# Fitting a minibinder to Cas1, swap by swap

An exposed strand edge needs backbone hydrogen bonds, greasy side chains beside it need cover, and nearby charges need water or a polar partner. This site on the CRISPR-associated endonuclease Cas1 from Helicobacter ganmani poses all three problems to an 85-residue minibinder. Every structure and binding effect described here is computed, and none is measured.

Target sequence: MFDAAFRTLFLSTPARLSLEDKHLCIVQKDKESVKIPLVDILCVMLESHQITLTNALLNAFAQYKIILFACDESHLPSGLFMPFLGQFRGFKQ

Starting binder: NGIRLVGPGSSEPDKRYALTYLTHAAIKVFDQIRDGDLLDDEERDQFREAADRLIDELDSYLPFFSPDDATVKLYLKAKAEYQAA

Predicted structure:
Amino acid sequence: MFDAAFRTLFLSTPARLSLEDKHLCIVQKDKESVKIPLVDILCVMLESHQITLTNALLNAFAQYKIILFACDESHLPSGLFMPFLGQFRGFKQ
Amino acid sequence: NGIRLVGPGSSEPDKRYALTYLTHAAIKVFDQIRDGDLLDDEERDQFREAADRLIDELDSYLPFFSPDDATVKLYLKAKAEYQAA
């Protein structure tokens, strides 16, 4: 019984994001880490400007088709991360 | 705590938060598809896939809001314009 693939994650305070065994691992200062299965995530909103991510996590987001938004100081989406298209475009040609 | 994982079964404040920010995010995606400098049809299809998933999520929130809600109206207008294009 699993049907949680379309959940939205908002991150509004400083955090370190990394990949751990098909989970998003979130570490905040002086708090227990939070781990969320990647299959449970539709998209992630990076509202805090003090968020770091590992490259392994970004590649996992692309693999799981997780939509990643970077937000500006008005808390509006200012950027979107998508899989690289150049490799597929070169292959198709 | 700064970590908010929201779905249609979440509290009313959290559902409001998600409806608001997902609506704005969806509009940005719709605008990129309509007006953006996309290179080819495959790139546009990938943006459409993202738009479709955002629409599915936003639609899942609608039963919990009045049809007269300002954000619901904004979303539904933007979705209709996107789907007509």
């Amino acid at each position: 019984m699993f049907d949680a693939a379309f959940r939205t994650l908002f991150l509004s305070t400083p955090a370190r994001l990394s990949l751990e065994d098909k989970h998003l691992c979130i570490v905040q200062k002086d708090k227990e880490s939070v781990k969320i299965p990647l299959v449970d995530i539709l998209c992630v909103m990076l509202e805090s400007h003090q968020i770091t991510l590992t490259n392994a996590l970004l590649n996992a987001f692309a693999q799981y088709k997780i939509i990643l938004f970077a937000c500006d100081e008005s808390h509006l989406p200012s950027g979107l991360f998508m899989p690289f298209l150049g490799q597929f475009r070169g292959f198709k040609q | 705590n700064g970590i908010r994982l929201v779905g249609p079964g979440s509290s009313e404040p959290d559902k409001r938060y998600a409806l608001t920010y997902l609506t704005h995010a969806a509009i940005k995606v719709f605008d990129q598809i309509r007006d953006g400098d996309l290179l080819d049809d495959e790139e546009r299809d990938q943006f459409r896939e993202a738009a479709d998933r955002l629409i599915d999520e936003l639609d899942s929130y609608l039963p919990f809001f009045s049809p007269d809600d300002a954000t619901v109206k904004l979303y539904l207008k933007a979705k209709a314009e996107y789907q007509a294009a």

The binder pairs a short strand with target residues T8 to S12. Its first helix lies across target F10, F69 and L76, while its second runs past target L42, K65, I67 and M82. Each mutant is built on, and compared with, the best design so far, called the reference. Swaps always name binder residues.

## A25G

Q: Binder A25, in the first helix, rests against target F69. What happens when glycine removes its methyl group?

A: The mutant is predicted to bind more tightly and becomes the reference. G25 only grazes target F69 and P77, while binder H24 gains contact with P77. Glycine usually destabilizes a helix, but here it may let the helix settle closer.

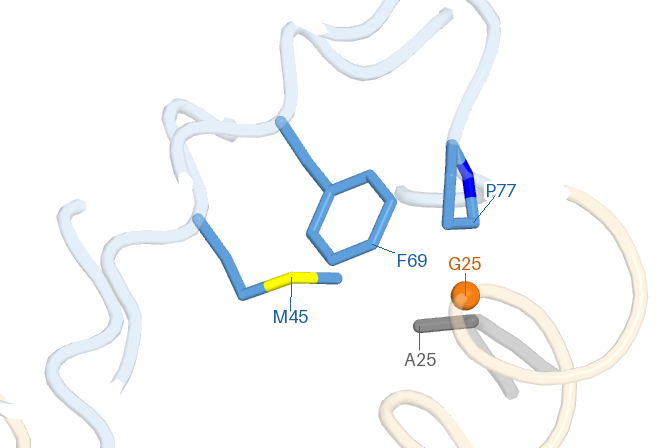
A25G beside target M45, F69 and P77, with the old side chain gray, the new residue orange and target residues blue. Each close-up shows one of several predicted models, with close polar atoms joined by dashes; the text follows the consensus of the predictions, so the two can differ.

## D40N

Q: Binder D40, in a loop, forms a salt bridge with target R89. How does neutral asparagine compare?

A: Predicted affinity holds about level, and D40 stays. N40 finds no lasting partner on the target, which suggests the bridge adds little, as is common for ion pairs competing with water.

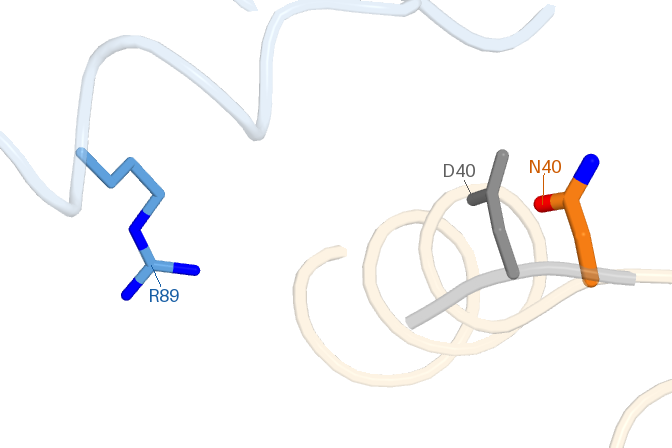
D40N with target R89.

## R53Y

Q: Binder R53, in the second helix, lies against target L42 and K65 and hydrogen-bonds to the K65 backbone. What does tyrosine do here?

A: It underperforms in silico and is dropped. Y53 touches target L42 and I67 but lacks the hydrogen bond. A rigid ring probably cannot reproduce arginine's combination of a flexible, greasy stem and a tip that donates hydrogen bonds.

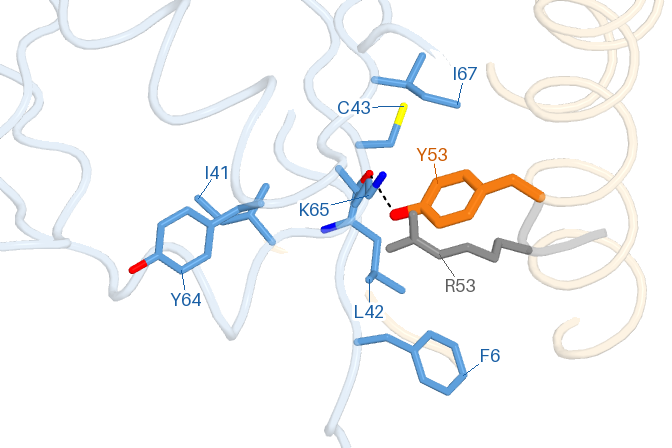
R53Y among target residues including L42, K65 and I67.

## Q46Y

Q: Binder Q46, also in the second helix, touches target M82. How does an aromatic ring fare in its place?

A: Computed binding is essentially unchanged, so the reference stands. Y46 spreads over target M82, P83 and L85, while binder H24 loses target P77. The broader local contact brings no evident net gain.

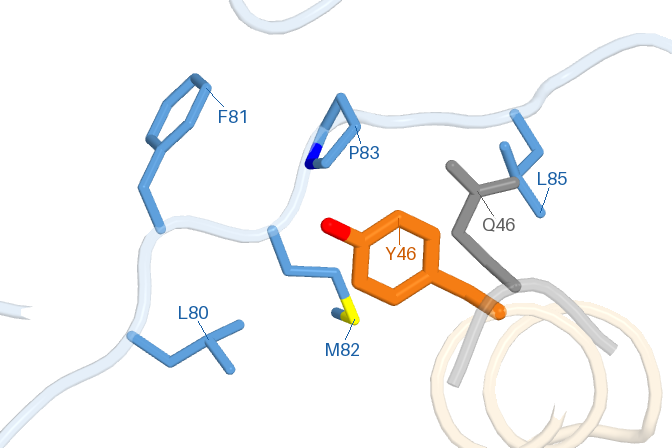
Q46Y beside target L80, F81, M82, P83 and L85.

## E49L

Q: Binder E49 leans on target K65 from the second helix and forms a salt bridge with it. What follows a swap to leucine?

A: The mutant performs much like the reference in silico and is not kept. L49 hardly reaches target K65, so this charge pair also appears dispensable.

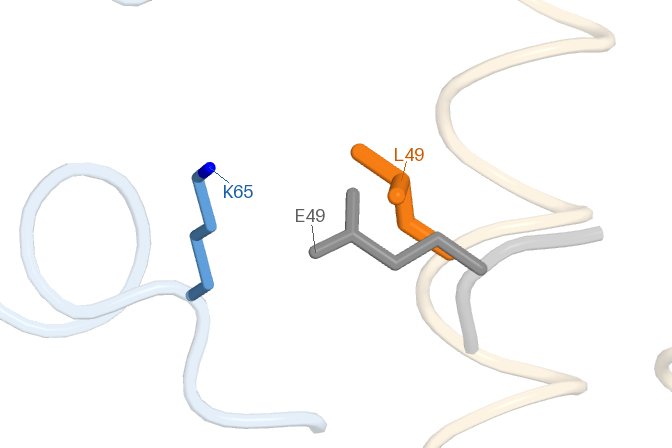
E49L with target K65.

## V6A

Q: Binder V6, on the strand, pairs its backbone with target T8 and touches target F10. What if it shrinks to alanine?

A: Predicted affinity scarcely moves, and valine remains. A6 gives up target F10 but makes backbone hydrogen bonds to target R7 and T8. The backbone may matter more than the side chain here.

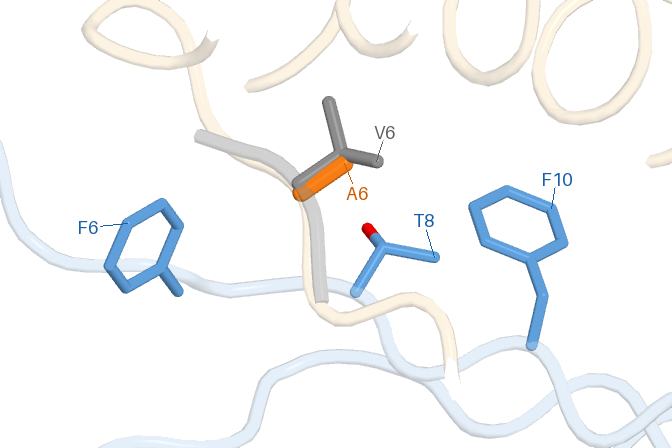
V6A near target F6, T8 and F10.

## L22W

Q: Binder L22, in the first helix, sits against target T8 and C43. What does the much larger tryptophan do?

A: Predicted affinity decreases sharply, and the swap is discarded. W22 holds no stable target contact, and binder Y21 shifts from target H75 and L76 toward F10, M45 and E47. The indole is probably too bulky for this space and disturbs the helix's seating.

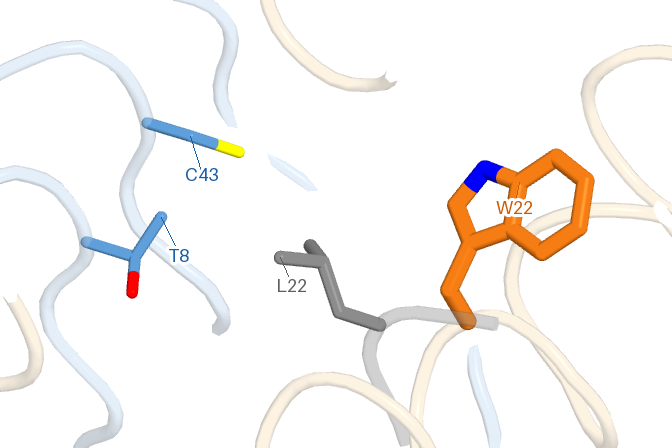
L22W beside target T8 and C43.

## Y21H

Q: In the reference, binder Y21 reaches from the first helix to target H75 and L76. How does histidine's smaller ring compare?

A: The two are about even in silico, so tyrosine stays. H21 touches target F10 and hydrogen-bonds to the target H75 backbone, while binder Y17 loses its bond to H75. These changes may cancel.

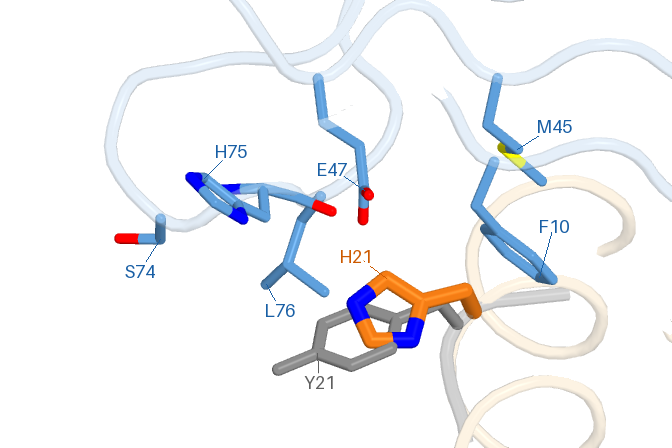
Y21H among target residues including F10, H75 and L76.

## Y21Q/Q46F

Q: Binder Y21 contacts target H75 and L76, and binder Q46 contacts target M82. What happens when they become glutamine and phenylalanine?

A: The pair is predicted to boost binding, and both swaps enter the reference. Q21 touches target F10 and M45 and hydrogen-bonds to target E47 and the H75 backbone. F46 covers target L80, M82, P83 and L85. A slim amide plausibly suits the partly polar site and a ring the greasy one, but neither swap is tested alone.

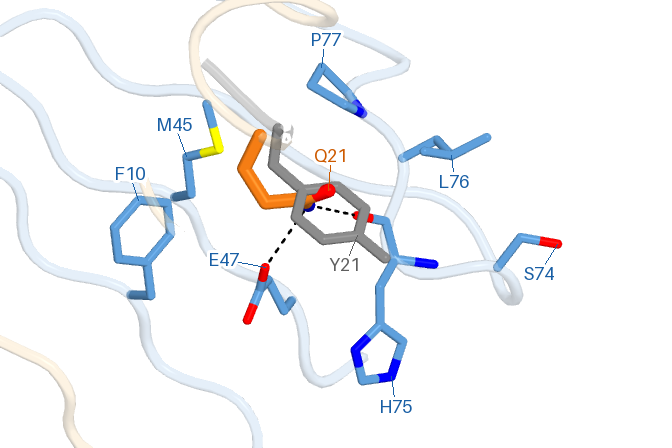
Y21Q among target residues including F10, M45, E47 and H75.

## F46W

Q: Binder F46 now lies over target L80, M82, P83 and L85. What changes with tryptophan?

A: Modelled binding stays about the same, and F46 is retained. W46 meets the same target residues, suggesting that this patch has room for a larger ring but little more to offer it.

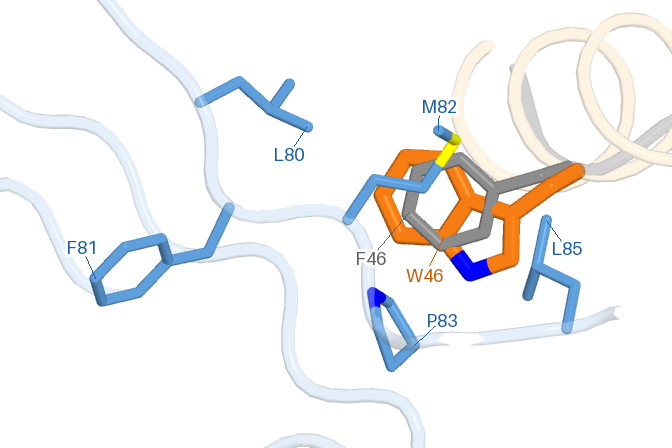
F46W beside target L80, F81, M82, P83 and L85.

## L22R/E42M

Q: Binder L22 touches target T8, while binder E42, in the second helix, just brushes target L85 and F88. How do arginine and methionine fare?

A: This mutant is predicted to bind far more weakly and is set aside. R22 hydrogen-bonds to target T8 and touches C43, M42 has no persistent contact, and the binder strand loses some packing. Confining a charge at position 22 is a likely cost, though E42M may contribute.

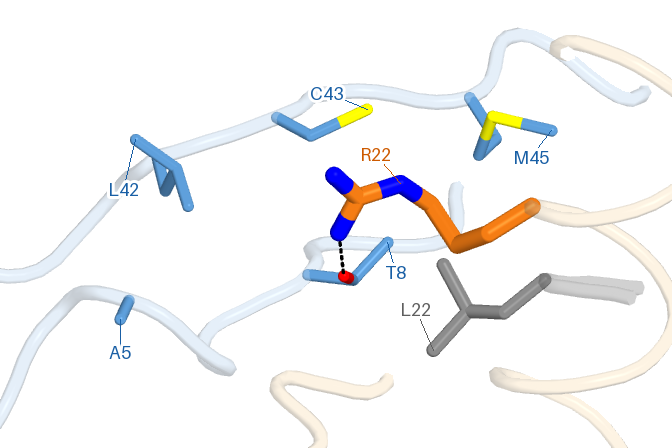
L22R near target residues including T8, C43 and M45.

## Q21L/E57S

Q: Binder Q21 touches target F10 and M45 and hydrogen-bonds to E47 and H75. Binder E57, in the second helix, rests on target L42. What do leucine and serine bring?

A: Predicted affinity is much the same, and neither swap is kept. L21 retains target F10 and M45 without the hydrogen bonds, S57 only skims target L42, and binder L22 picks up target M45. Nonpolar contact may compensate for the missing bonds.

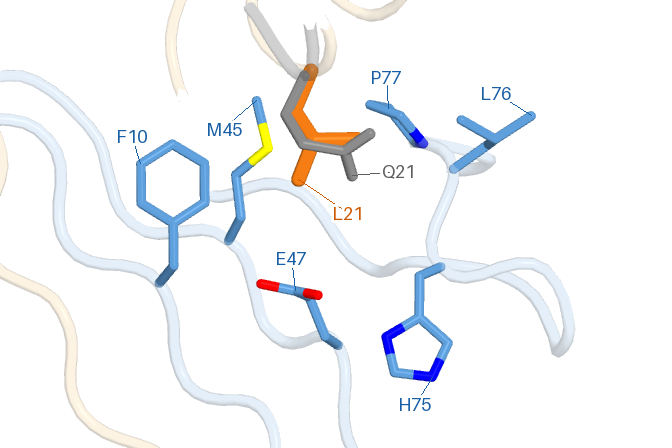
Q21L among target residues including F10, M45, E47 and H75.

## K28Q/R53L

Q: Binder K28, in the first helix, scarcely reaches target P77, while binder R53 contacts target L42 and K65 and bonds to the latter's backbone. What if they become glutamine and leucine?

A: Together they are predicted to diminish binding, so the reference holds. Q28 remains peripheral, and L53 touches target L42 and I67 without the hydrogen bond. The resemblance to R53Y points to the loss of arginine, although K28Q cannot be excluded.

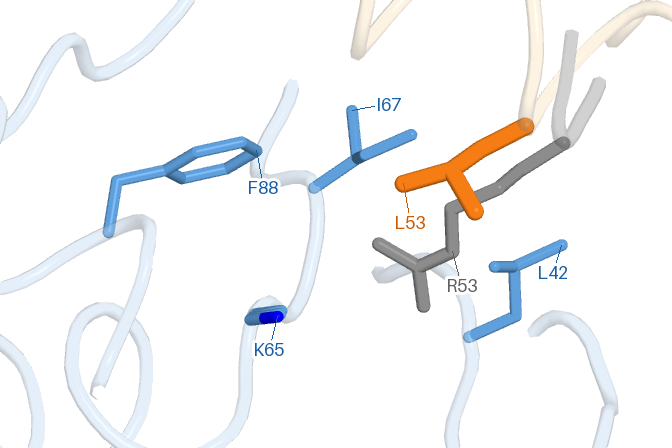
R53L beside target L42, K65, I67 and F88.

## L5V/V29L

Q: Binder L5, on the strand, nestles against target R7, L9 and I36, and binder V29, in the first helix, meets target F69. What happens when they trade side chains?

A: The mutant underperforms by a wide margin in silico and is dropped. V5 keeps target R7 and L9 but misses I36, while L29 leaves target F69 and only grazes L80. Both remain hydrophobic, so shape is the likely problem at one or both positions.

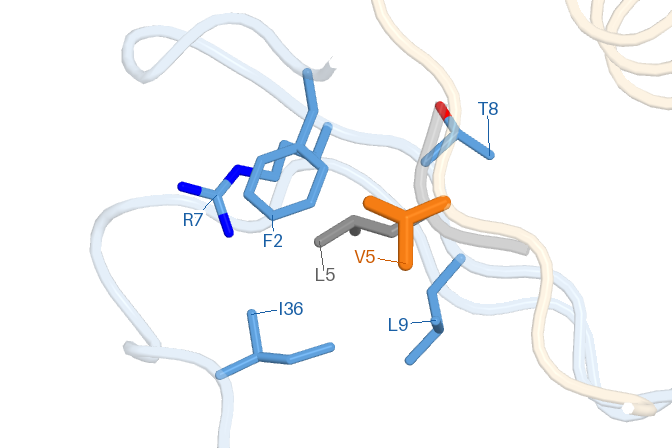
L5V near target residues including R7, L9 and I36.

## Y17H/E57S

Q: Binder Y17, in the first helix, touches target F10 and E47 and hydrogen-bonds to E47. Binder E57 contacts target L42. How do histidine and serine compare?

A: Predicted affinity increases, making this the new reference. H17 keeps target F10 and the bond to E47, while S57 nearly lets go of target L42. Binder L22 gains target M45, and binder D40 regains its bridge to target R89. Since E57S also appears in a neutral mutant, the compact histidine may be responsible, but it is never tested alone.

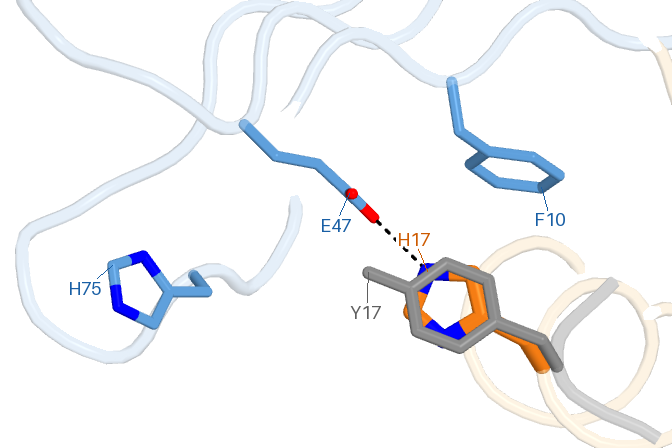
Y17H with target F10, E47 and H75.

## L5K/L22M

Q: Binder L5 now touches target R7 and L9, and binder L22 touches target M45. What do lysine and methionine do in their places?

A: The mutant is predicted to bind more weakly, and both leucines stay. K5 shifts to target I36 and M22 to target T8. Lysine's charge may sit poorly near target R7, or flexible methionine may fit less snugly; the pair cannot separate these effects.

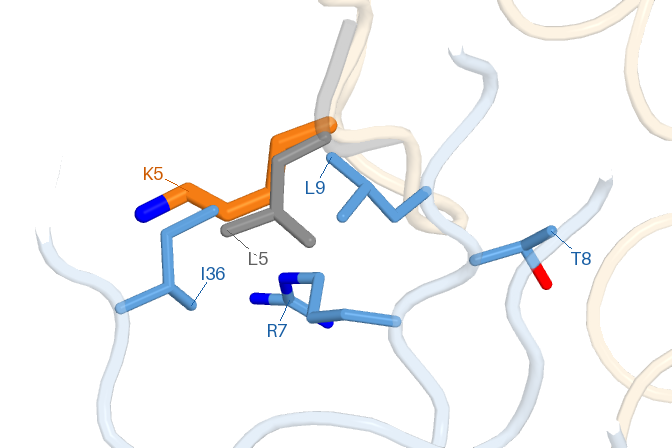
L5K beside target R7, T8, L9 and I36.

## R4W/L5S

Q: On the strand, binder R4 pairs its backbone with target F10 and forms a salt bridge with target E47, while binder L5 contacts target R7 and L9. What comes of tryptophan and serine?

A: Predicted affinity decreases steeply, and the reference is unchanged. W4 keeps the backbone pairing and leans on target F10 but loses the bridge. S5 hydrogen-bonds to target R7 and gives up L9. The lost hydrophobic cover, the lost charge pair or both could explain the fall.

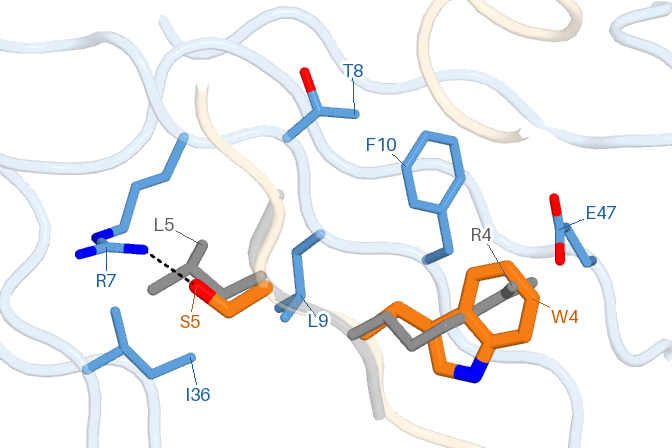
R4W/L5S among target residues including R7, L9, F10 and E47.

## The final design: Y17H/Y21Q/A25G/Q46F/E57S

The best design carries these five swaps. It far outperforms the starting binder in silico, and its interface is predicted with confidence.

Final binder: NGIRLVGPGSSEPDKRHALTQLTHGAIKVFDQIRDGDLLDDEERDFFREAADRLIDSLDSYLPFFSPDDATVKLYLKAKAEYQAA

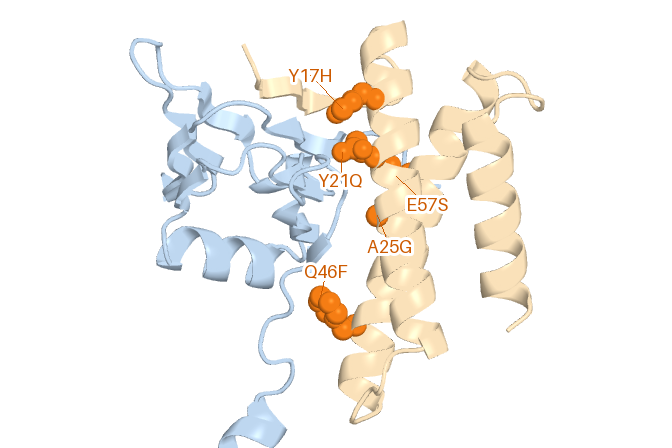
The whole final complex, with the target pale blue, the binder pale orange and side chains that differ from the start as orange spheres.

## What this target wants from a binder

The predictions favor a binder strand paired through positions 2, 4 and 6 with target S12, F10 and T8. Between these, binder I3 covers target L11, I26 and V34, and binder L5 covers target L9. Every mutant that shortens L5 or makes it polar underperforms in silico, though always alongside another swap.

In the binder's first helix, the favored set is compact: histidine at 17 and glutamine at 21 beside target F10 and E47, leucine at 22, glycine at 25, and valine at 29 against target F69. Position 21 appears tolerant. Position 22 does not, so avoid bulk there, and probably charge.

In the second helix, the predictions favor arginine at 53, reaching the target K65 backbone, over tyrosine or leucine. Phenylalanine or tryptophan at 46 fits the greasy patch around target M82. The salt bridges from binder positions 40 and 49 each appear optional, so the models put close fit and backbone hydrogen bonds ahead of these outlying charge pairs.